# Designing a minibinder against a Christensenella helix-turn-helix protein

The target is a DNA-binding helix-turn-helix protein from Christensenella, or possibly one domain of it.

Target sequence: MDIDFIGDRISKLRSRKGVSQRDMSLSIGQSVGYINRIENKNALPSIPLLFYICDYLGVSLTDFFDTSIEEPALVSELHEETKSLNEQALRYMLGIAKELNKK

Starting binder: SEEEEEEDEELAEEKAEELMELVGPYLKNSSQARRLRKLFEEYILLLARQKRGFVEAGDEEAAEEAEEGIFPMDPEDPEERFEFLQRFLEILPQ

This is the structural model for those sequences.
Amino acid sequence: MDIDFIGDRISKLRSRKGVSQRDMSLSIGQSVGYINRIENKNALPSIPLLFYICDYLGVSLTDFFDTSIEEPALVSELHEETKSLNEQALRYMLGIAKELNKK
Amino acid sequence: SEEEEEEDEELAEEKAEELMELVGPYLKNSSQARRLRKLFEEYILLLARQKRGFVEAGDEEAAEEAEEGIFPMDPEDPEERFEFLQRFLEILPQ
């Protein structure tokens, strides 16, 4: 695990969510500069605080660390939206996803 | 040094085992448990290396803060264990 990964991952996911470092810091109960320190690699969150960060960003702990997942919050949202779809709808969605993955 | 790296690895394994004893009963299978144990070990090792880097740089305040982050809760304190479990369960993957 690369020491720079945590700050870079948080920065990317926070930017995708469209929130400032300050707003995120306050939302997880920290000082206004906390997220800035993390993203600039001046600190690493404790494990309990990492749980709050993942919850705020809408990702599971394992997906946060999975570098093969570019959009973990969006993938999670897509999963929730598709859970109740019938078979035909799911087959249609799968077909679209397969076509989009072709390059 | 190699001895310092081995110390950090041993600390990470020890602390990960302590966390897994606490959260293990709430995991649904052994595959999930193995992945989570490895994740805890790797992250705690990263925290330990950060602390050592601050020590080597002479930044005592940052080193102390990093040291506190390695030990996320007192395993002998029921309230801290309960709070840790509650936070963990909120972000448990499925």
């Amino acid at each position: 695990m690369d020491i720079d990964f945590i700050g870079d991952r948080i920065s990317k996911l926070r930017s995708r969510k469209g929130v400032s470092q300050r707003d995120m810091s306050l939302s997880i109960g920290q000082s206004v500069g906390y997220i800035n320190r993390i993203e600039n690699k001046n600190a690493l969150p404790s494990i309990p605080l990492l749980f709050y960060i993942c919850d705020y960003l809408g990702v599971s702990l394992t997906d946060f660390f999975d570098t093969s997942i570019e959009e973990p919050a969006l993938v999670s949202e897509l999963h929730e939206e598709t859970k109740s779809l019938n078979e035909q709808a799911l087959r249609y969605m799968l077909g679209i996803a397969k076509e989009l993955n072709k390059k | 040094s190699e001895e310092e790296e081995e110390e950090d690895e041993e600390l990470a394994e020890e602390k990960a085992e302590e966390l897994m004893e606490l959260v293990g009963p709430y995991l649904k299978n052994s595959s999930q448990a193995r992945r989570l144990r490895k994740l805890f070990e790797e992250y705690i090792l990263l925290l330990a290396r950060q602390k050592r880097g601050f020590v080597e740089a002479g930044d005592e305040e940052a080193a102390e803060e990093a040291e506190e982050g390695i030990f996320p809760m007192d395993p002998e304190d029921p309230e801290e264990r309960f709070e840790f479990l509650q936070r963990f369960l909120e972000i448990l993957p499925q």

Nothing here is measured in the lab: every structure and outcome is a computed prediction.

## Binder helix 2 and its neighbours

The first variant has tryptophan in place of Tyr43 and lysine in place of Glu65. Tyr43 packs against target Met1, Ile6, Ile47, Leu50 and Phe65 and hydrogen-bonds to the Pro45 backbone, while Glu65 forms a salt bridge with target Arg37. This binder is predicted to bind far worse than the reference, meaning the best design so far. No reliable pose emerges. Tryptophan may crowd the pocket, and lysine may repel Arg37.

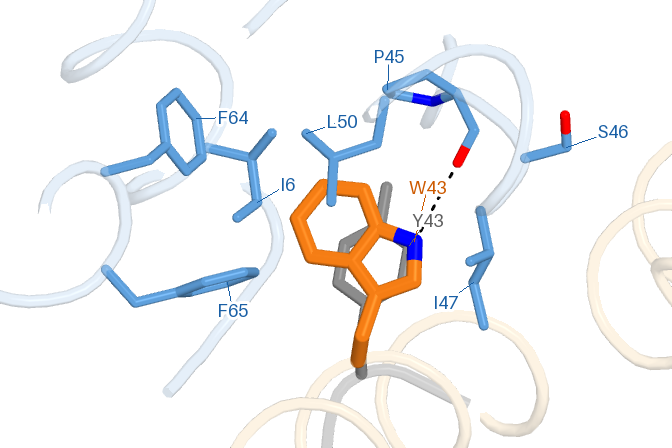
Tryptophan in place of Tyr43 near target Ile6, Pro45, Ile47, Leu50 and Phe65, with the old side chain gray, the new one orange and the target blue. Throughout, dashed lines are the polar contacts of just the one model drawn; the text follows the consensus of the predictions, so the two can differ.

Next come glutamate in place of Gln50 and asparagine in place of Pro93. Gln50 touches target Ala43 and Leu44, hydrogen-bonding to the latter's backbone, and Pro93 rests on target Ser60 and Thr62. With these replacements, predicted binding is worse. Glu50 keeps the old contacts, but Asn93 finds no steady partner and binder Ile91 leaves target Cys54, so the binder's tail may be responsible.

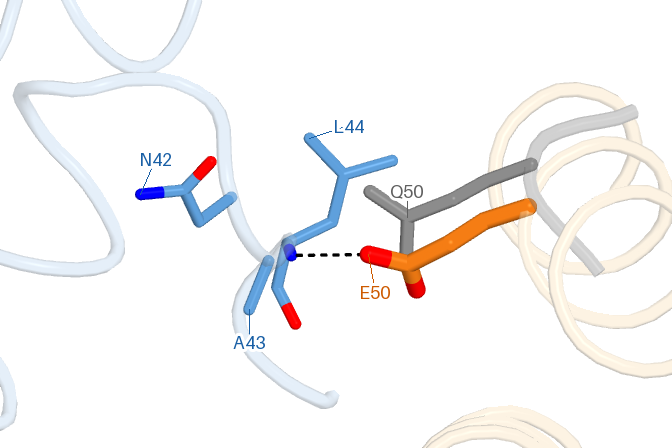
Glutamate in place of Gln50, beside target Asn42, Ala43 and Leu44.

Another variant has serine in place of Phe54, which grazes target Asn42, and histidine in place of Pro93. The modelled interaction is greatly weakened. Neither new residue holds a contact, Gln50 loses its hydrogen bond, and Ile91 leaves target Leu61. Proline's rigid ring may help seat the tail, though Phe54 could also matter.

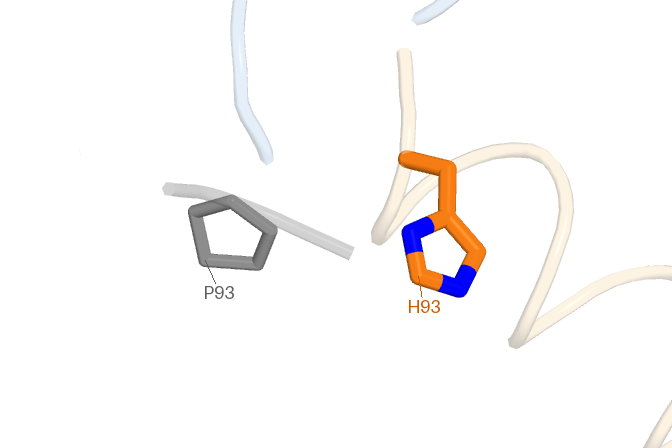
Histidine in place of Pro93, with the old binder laid onto the new pose and no target residue close enough to draw.

Now phenylalanine stands in place of Leu19, which brushes target Ile47, and alanine in place of Leu47, which packs on target Leu44. This binder is predicted to fall far short of the reference. It has no dependable pose to inspect. Alanine may leave Leu44 uncovered, or the larger ring may disturb the binder's fold.

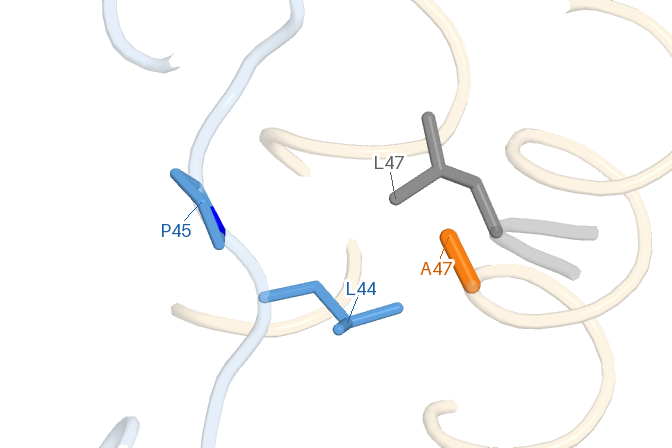
Alanine in place of Leu47, near target Leu44 and Pro45.

## Around target Phe51 and Leu61

This variant has alanine in place of Arg87 and glutamine in place of Ile91. Arg87 packs on target Phe51 and Tyr52 and hydrogen-bonds to Tyr52, while Ile91 touches target Phe51, Cys54, Asp55 and Leu61. With both in place, the binder is expected to bind better, and it becomes the reference. Ala87 still reaches both rings, and Gln91 trades the Cys54 contact for a hydrogen bond to the Leu61 backbone. Helix 4 may sit more snugly, even though Arg87's and Gln50's hydrogen bonds are gone.

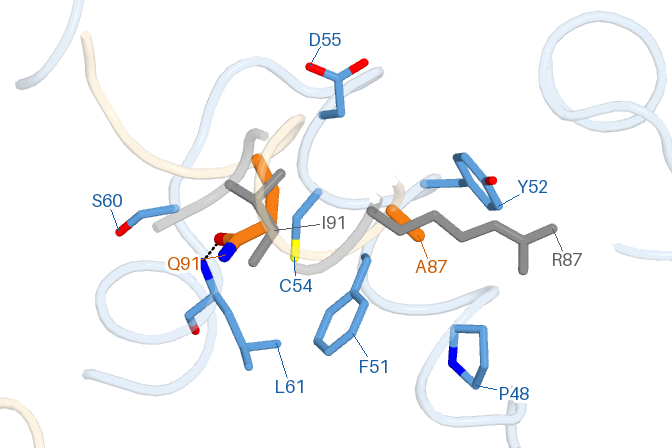
Alanine in place of Arg87 and glutamine in place of Ile91, among target Phe51, Tyr52, Asp55 and Leu61.

Next, asparagine goes in place of Arg35, which only skims target Thr62, and serine in place of Ala87, which lies on the two target rings. The predicted interaction is much weaker. Asn35 has no steady contact, Ser87 loses Tyr52, and binder Phe40 slips off target Phe51. A hydroxyl may suit this aromatic patch poorly, and hydrogen bonds gained by Gln50 and Gln91 do not compensate.

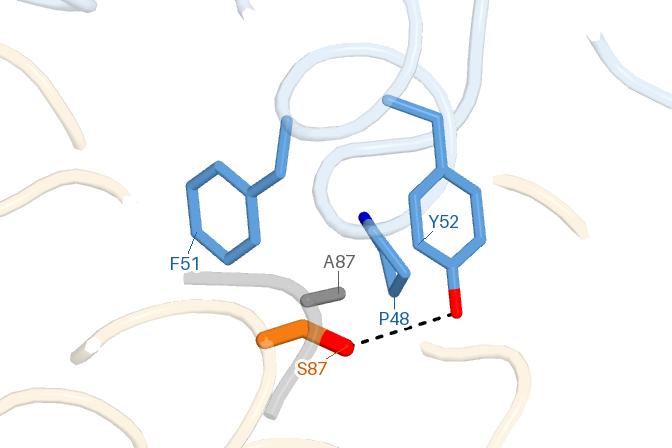
Serine in place of Ala87, facing target Pro48, Phe51 and Tyr52.

Here lysine stands in place of Arg35, and glycine in place of Gln91, which contacts target Phe51, Asp55 and Leu61. This binder is modelled as far poorer than the reference. Lys35 skims Thr62 as arginine does, but Gly91 hardly reaches Phe51 or Asp55 and loses Leu61. Glycine probably leaves a gap and may loosen the helix.

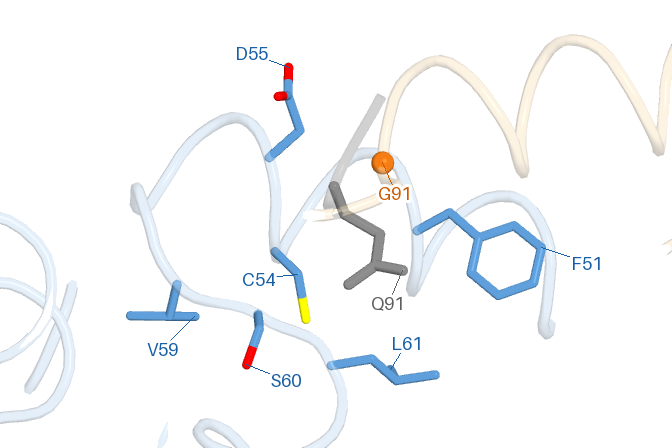
Glycine in place of Gln91, near target Phe51, Cys54, Asp55 and Leu61.

Lysine in place of Arg35 returns, now with phenylalanine in place of Ile44, which packs on target Ile47. With this pair, the binder is expected to bind worse. Phe44 keeps that contact, but Lys35 has none, binder Leu46 leaves target Leu44, and Gln91 stops packing on Asp55 and Leu61. The ring may shift the binder, although losing Arg35 could contribute here as in the preceding variants.

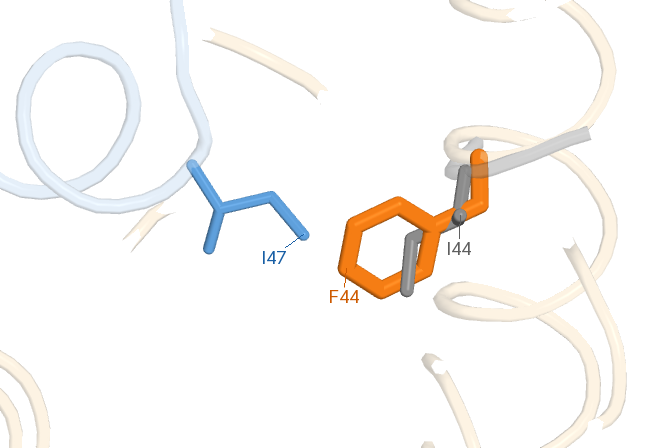
Phenylalanine in place of Ile44, against target Ile47.

## The hydrophobic surface around target Phe65 and Pro48

This variant has isoleucine in place of Leu39, which packs on target Leu61 and Phe65, and alanine in place of Pro72, which touches target Pro48. The modelled interaction is strengthened, and both replacements enter the reference. Ile39 adds target Thr62 to the old contacts, while Ala72 stays on Pro48. Isoleucine's branching may fit better, or alanine may relax the loop.

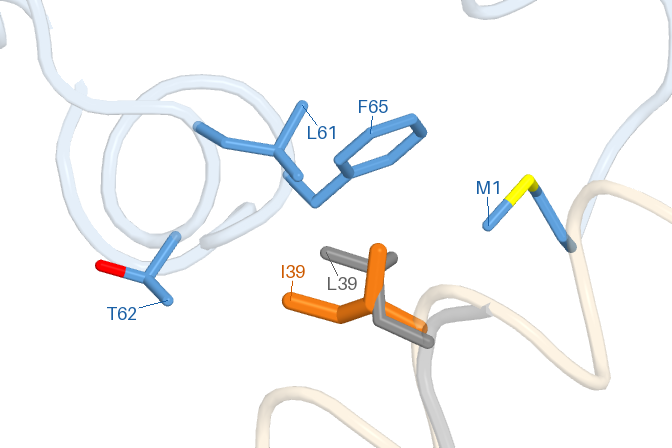
Isoleucine in place of Leu39, among target Met1, Leu61, Thr62 and Phe65.

Now phenylalanine goes in place of Ile39, and isoleucine in place of Phe84, which spans target Ile47, Pro48 and Phe51. This binder is predicted to underperform the reference. Phe39 gains target Met1 and Leu50 but gives up Thr62, and Ile84 keeps only Pro48. Extra reach at 39 apparently cannot replace the broad ring at 84, and may itself be a poor fit.

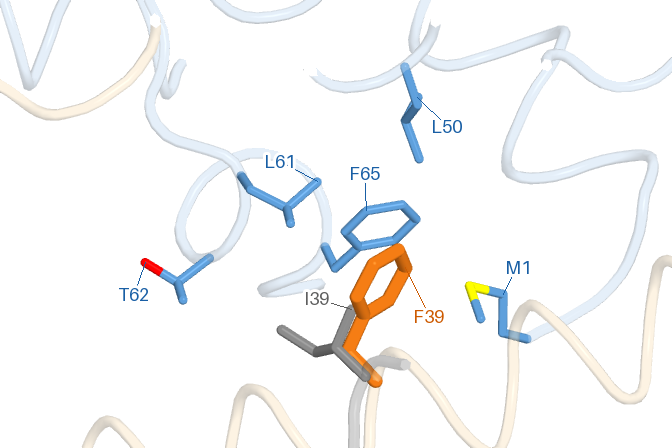
Phenylalanine in place of Ile39, near target Met1, Leu50, Leu61, Thr62 and Phe65.

## Target Leu44 and the charged edges

Next come threonine in place of Leu46, which packs on target Met1, Ile3 and Leu44, and methionine in place of Glu65, the partner of target Arg37. With these in place, predicted binding is far worse. Thr46 only grazes Met1 and Leu44, and binder Glu42 also leaves Met1. Met65 touches target Arg37 and Ala43 but cannot form a salt bridge. Lost packing and lost charge pairing could both contribute.

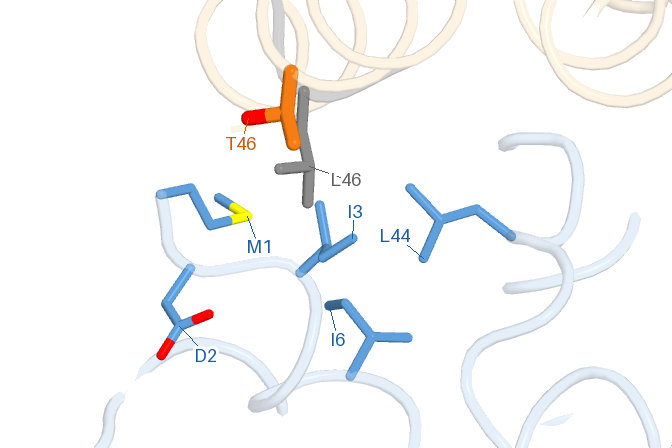
Threonine in place of Leu46, near target Met1, Ile3 and Leu44.

This variant has methionine in place of Leu47, which sits on target Leu44, and arginine in place of Glu90, which lies against the like-charged target Asp55. The interaction is predicted to be stronger, making this the new reference. Met47 reaches both Leu44 and Ile47 of the target, while Arg90 packs on target Tyr52 and forms a salt bridge with Asp55. Turning repulsion into attraction is a likely benefit, and methionine's flexible reach may help too.

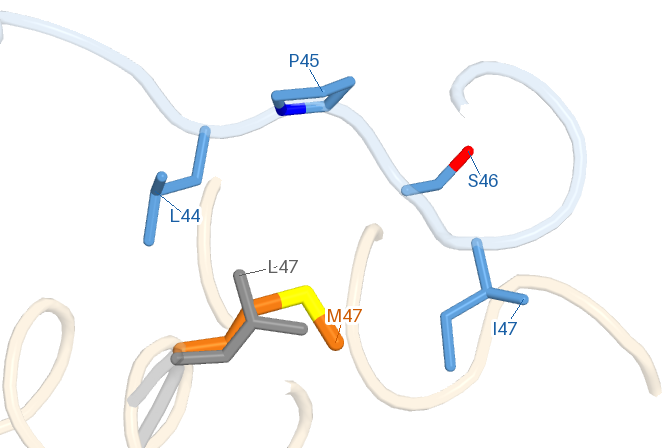
Methionine in place of Leu47, beside target Leu44, Pro45 and Ile47.

## Binder helix 4 and its flanking loops

Here glutamate stands in place of Phe82 and aspartate in place of Gln94, neither of which steadily touches the target. This binder roughly matches the reference in predicted binding, and the reference is kept. The new residues also lack steady contacts, which probably explains the tolerance.

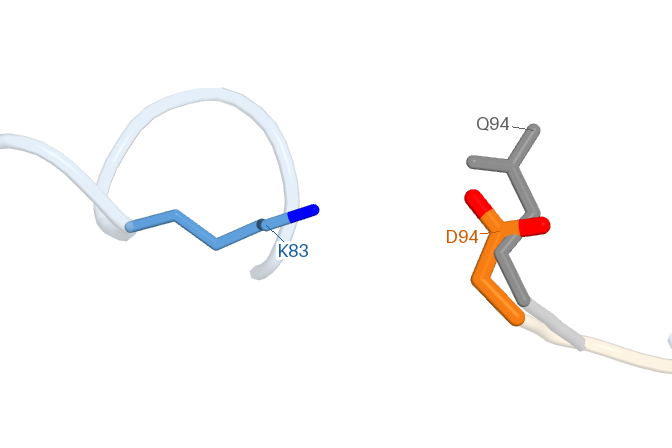
Aspartate in place of Gln94, with target Lys83.

Next, tryptophan goes in place of Ala72, on target Pro48, and isoleucine in place of Phe88, on target Phe51. With these replacements, the binder is expected to bind worse. Trp72 adds target Ile47, but binder Leu19 and Phe84 both lose it, suggesting that the large ring displaces its neighbours. Ile88 still meets Phe51, perhaps less fully than an aromatic ring does.

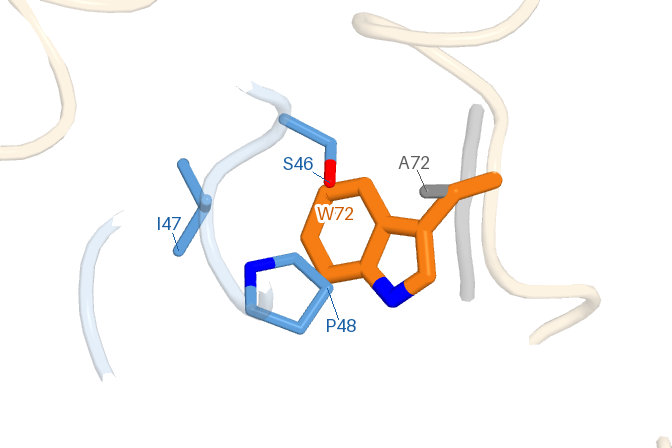
Tryptophan in place of Ala72, near target Ser46, Ile47 and Pro48.

Another variant has lysine in place of Glu65 and leucine in place of Arg90, which pair with target Arg37 and Asp55 respectively. The computed interaction is weakened. Lys65 has no steady contact, and Leu90 packs on Tyr52 and Asp55 without a salt bridge. Charge pairing seems to add something beyond packing, though the two losses cannot be separated.

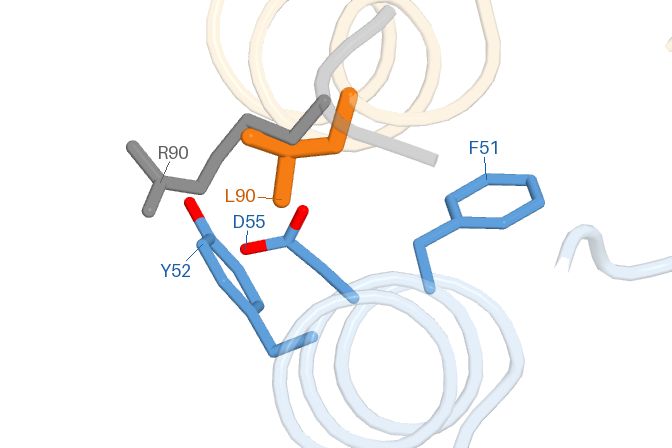
Leucine in place of Arg90, beside target Phe51, Tyr52 and Asp55.

Now valine stands in place of Gln91, which packs on target Phe51, Asp55 and Leu61, and aspartate in place of the free Gln94. This binder is predicted to do about as well as the reference, which stays. Val91 keeps that packing, adds target Cys54, and hydrogen-bonds to Leu61 through its own backbone. Filling this space may matter more than having an amide side chain.

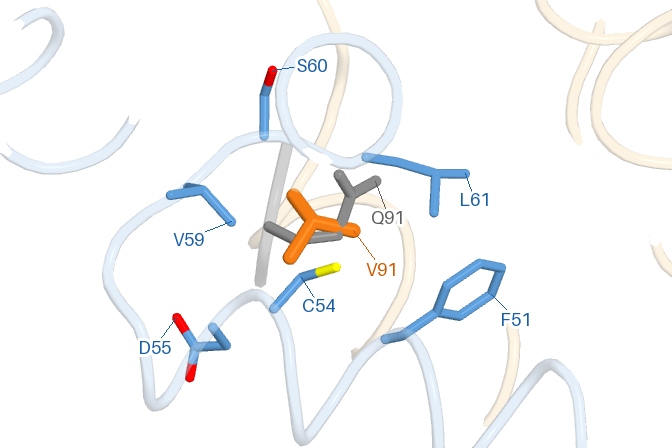
Valine in place of Gln91, among target Phe51, Cys54, Asp55 and Leu61.

## The target's N-terminus

This variant has alanine in place of Glu42, which packs on target Met1, and phenylalanine in place of Leu46, now touching target Asp2 and Leu44. With both in place, predicted binding is far worse. Ala42 scarcely reaches Met1, while Phe46 adds target Ile3 and Ile6. The contacts alone do not explain so large a drop, though the ring may crowd this corner.

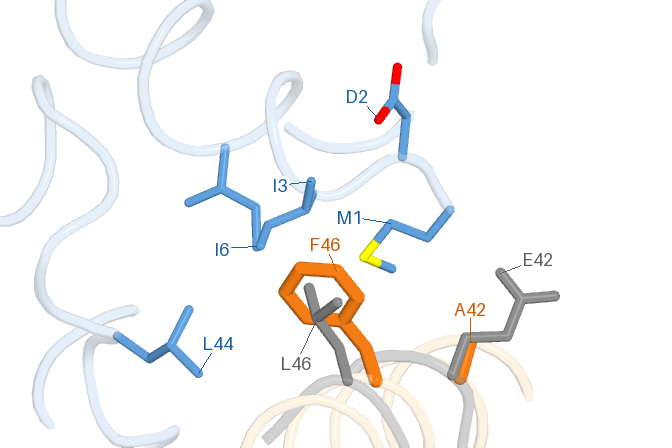
Phenylalanine in place of Leu46 and alanine in place of Glu42, near target Met1, Asp2, Ile3, Ile6 and Leu44.

Phenylalanine in place of Leu46 appears again, with phenylalanine in place of Tyr43, which fills the hydrophobic pocket and hydrogen-bonds to the target's Pro45 backbone. The modelled interaction is severely weakened, and no trustworthy pose remains. Phe43 lacks the hydroxyl that probably anchors tyrosine, but Phe46 may share the blame.

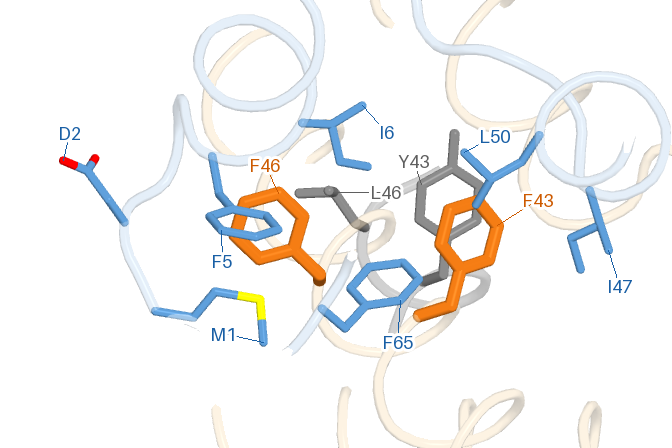
Phenylalanine in place of both Tyr43 and Leu46, near target Met1, Ile6, Ile47, Leu50 and Phe65.

## What this target wants from a binder

The best design carries Ile39, Met47, Ala72, Ala87, Arg90 and Gln91. It has a confidently modelled interface and is predicted to bind far better than the starting binder.

Final binder: SEEEEEEDEELAEEKAEELMELVGPYLKNSSQARRLRKIFEEYILLMARQKRGFVEAGDEEAAEEAEEGIFAMDPEDPEERFEFLQAFLRQLPQ

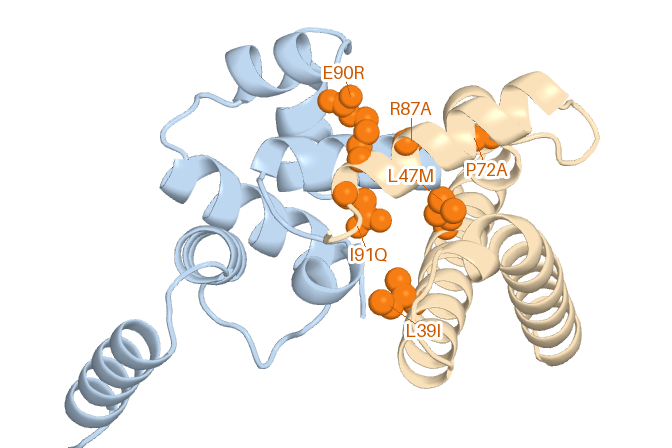
The final complex, with the target pale blue, the binder pale orange and the side chains that differ from the start as orange spheres.

Because the replacements come in pairs, single-position preferences are inferences. The predictions favor a hydrophobic centre with binder Tyr43 in the pocket, bonded to the target's Pro45 backbone. Around it they favor aliphatic side chains: isoleucine at 39 and 44, leucine at 46 and methionine at 47. On helix 4, they favor phenylalanine at 84 and 88 against target Phe51, alanine at 87, and glutamine or valine at 91. Alanine suits loop position 72, and proline suits 93.

At the edges, the predictions favor complementary charges: binder Glu65 for target Arg37, and binder Arg90 for target Asp55. Binder Arg35 also looks worth keeping, since in the final model it pairs with target Asp66 and hydrogen-bonds to the Thr62 backbone. Binder positions 82 and 94 tolerate acidic residues.

The predictions disfavor new aromatic bulk at binder positions 39, 44, 46 and 72, any tested substitute for Tyr43, and like charges facing each other. They also disfavor shrinking the side chains at 46, 47 and 84, or removing the one at 91. Additional contacts alone do not assure better predicted binding.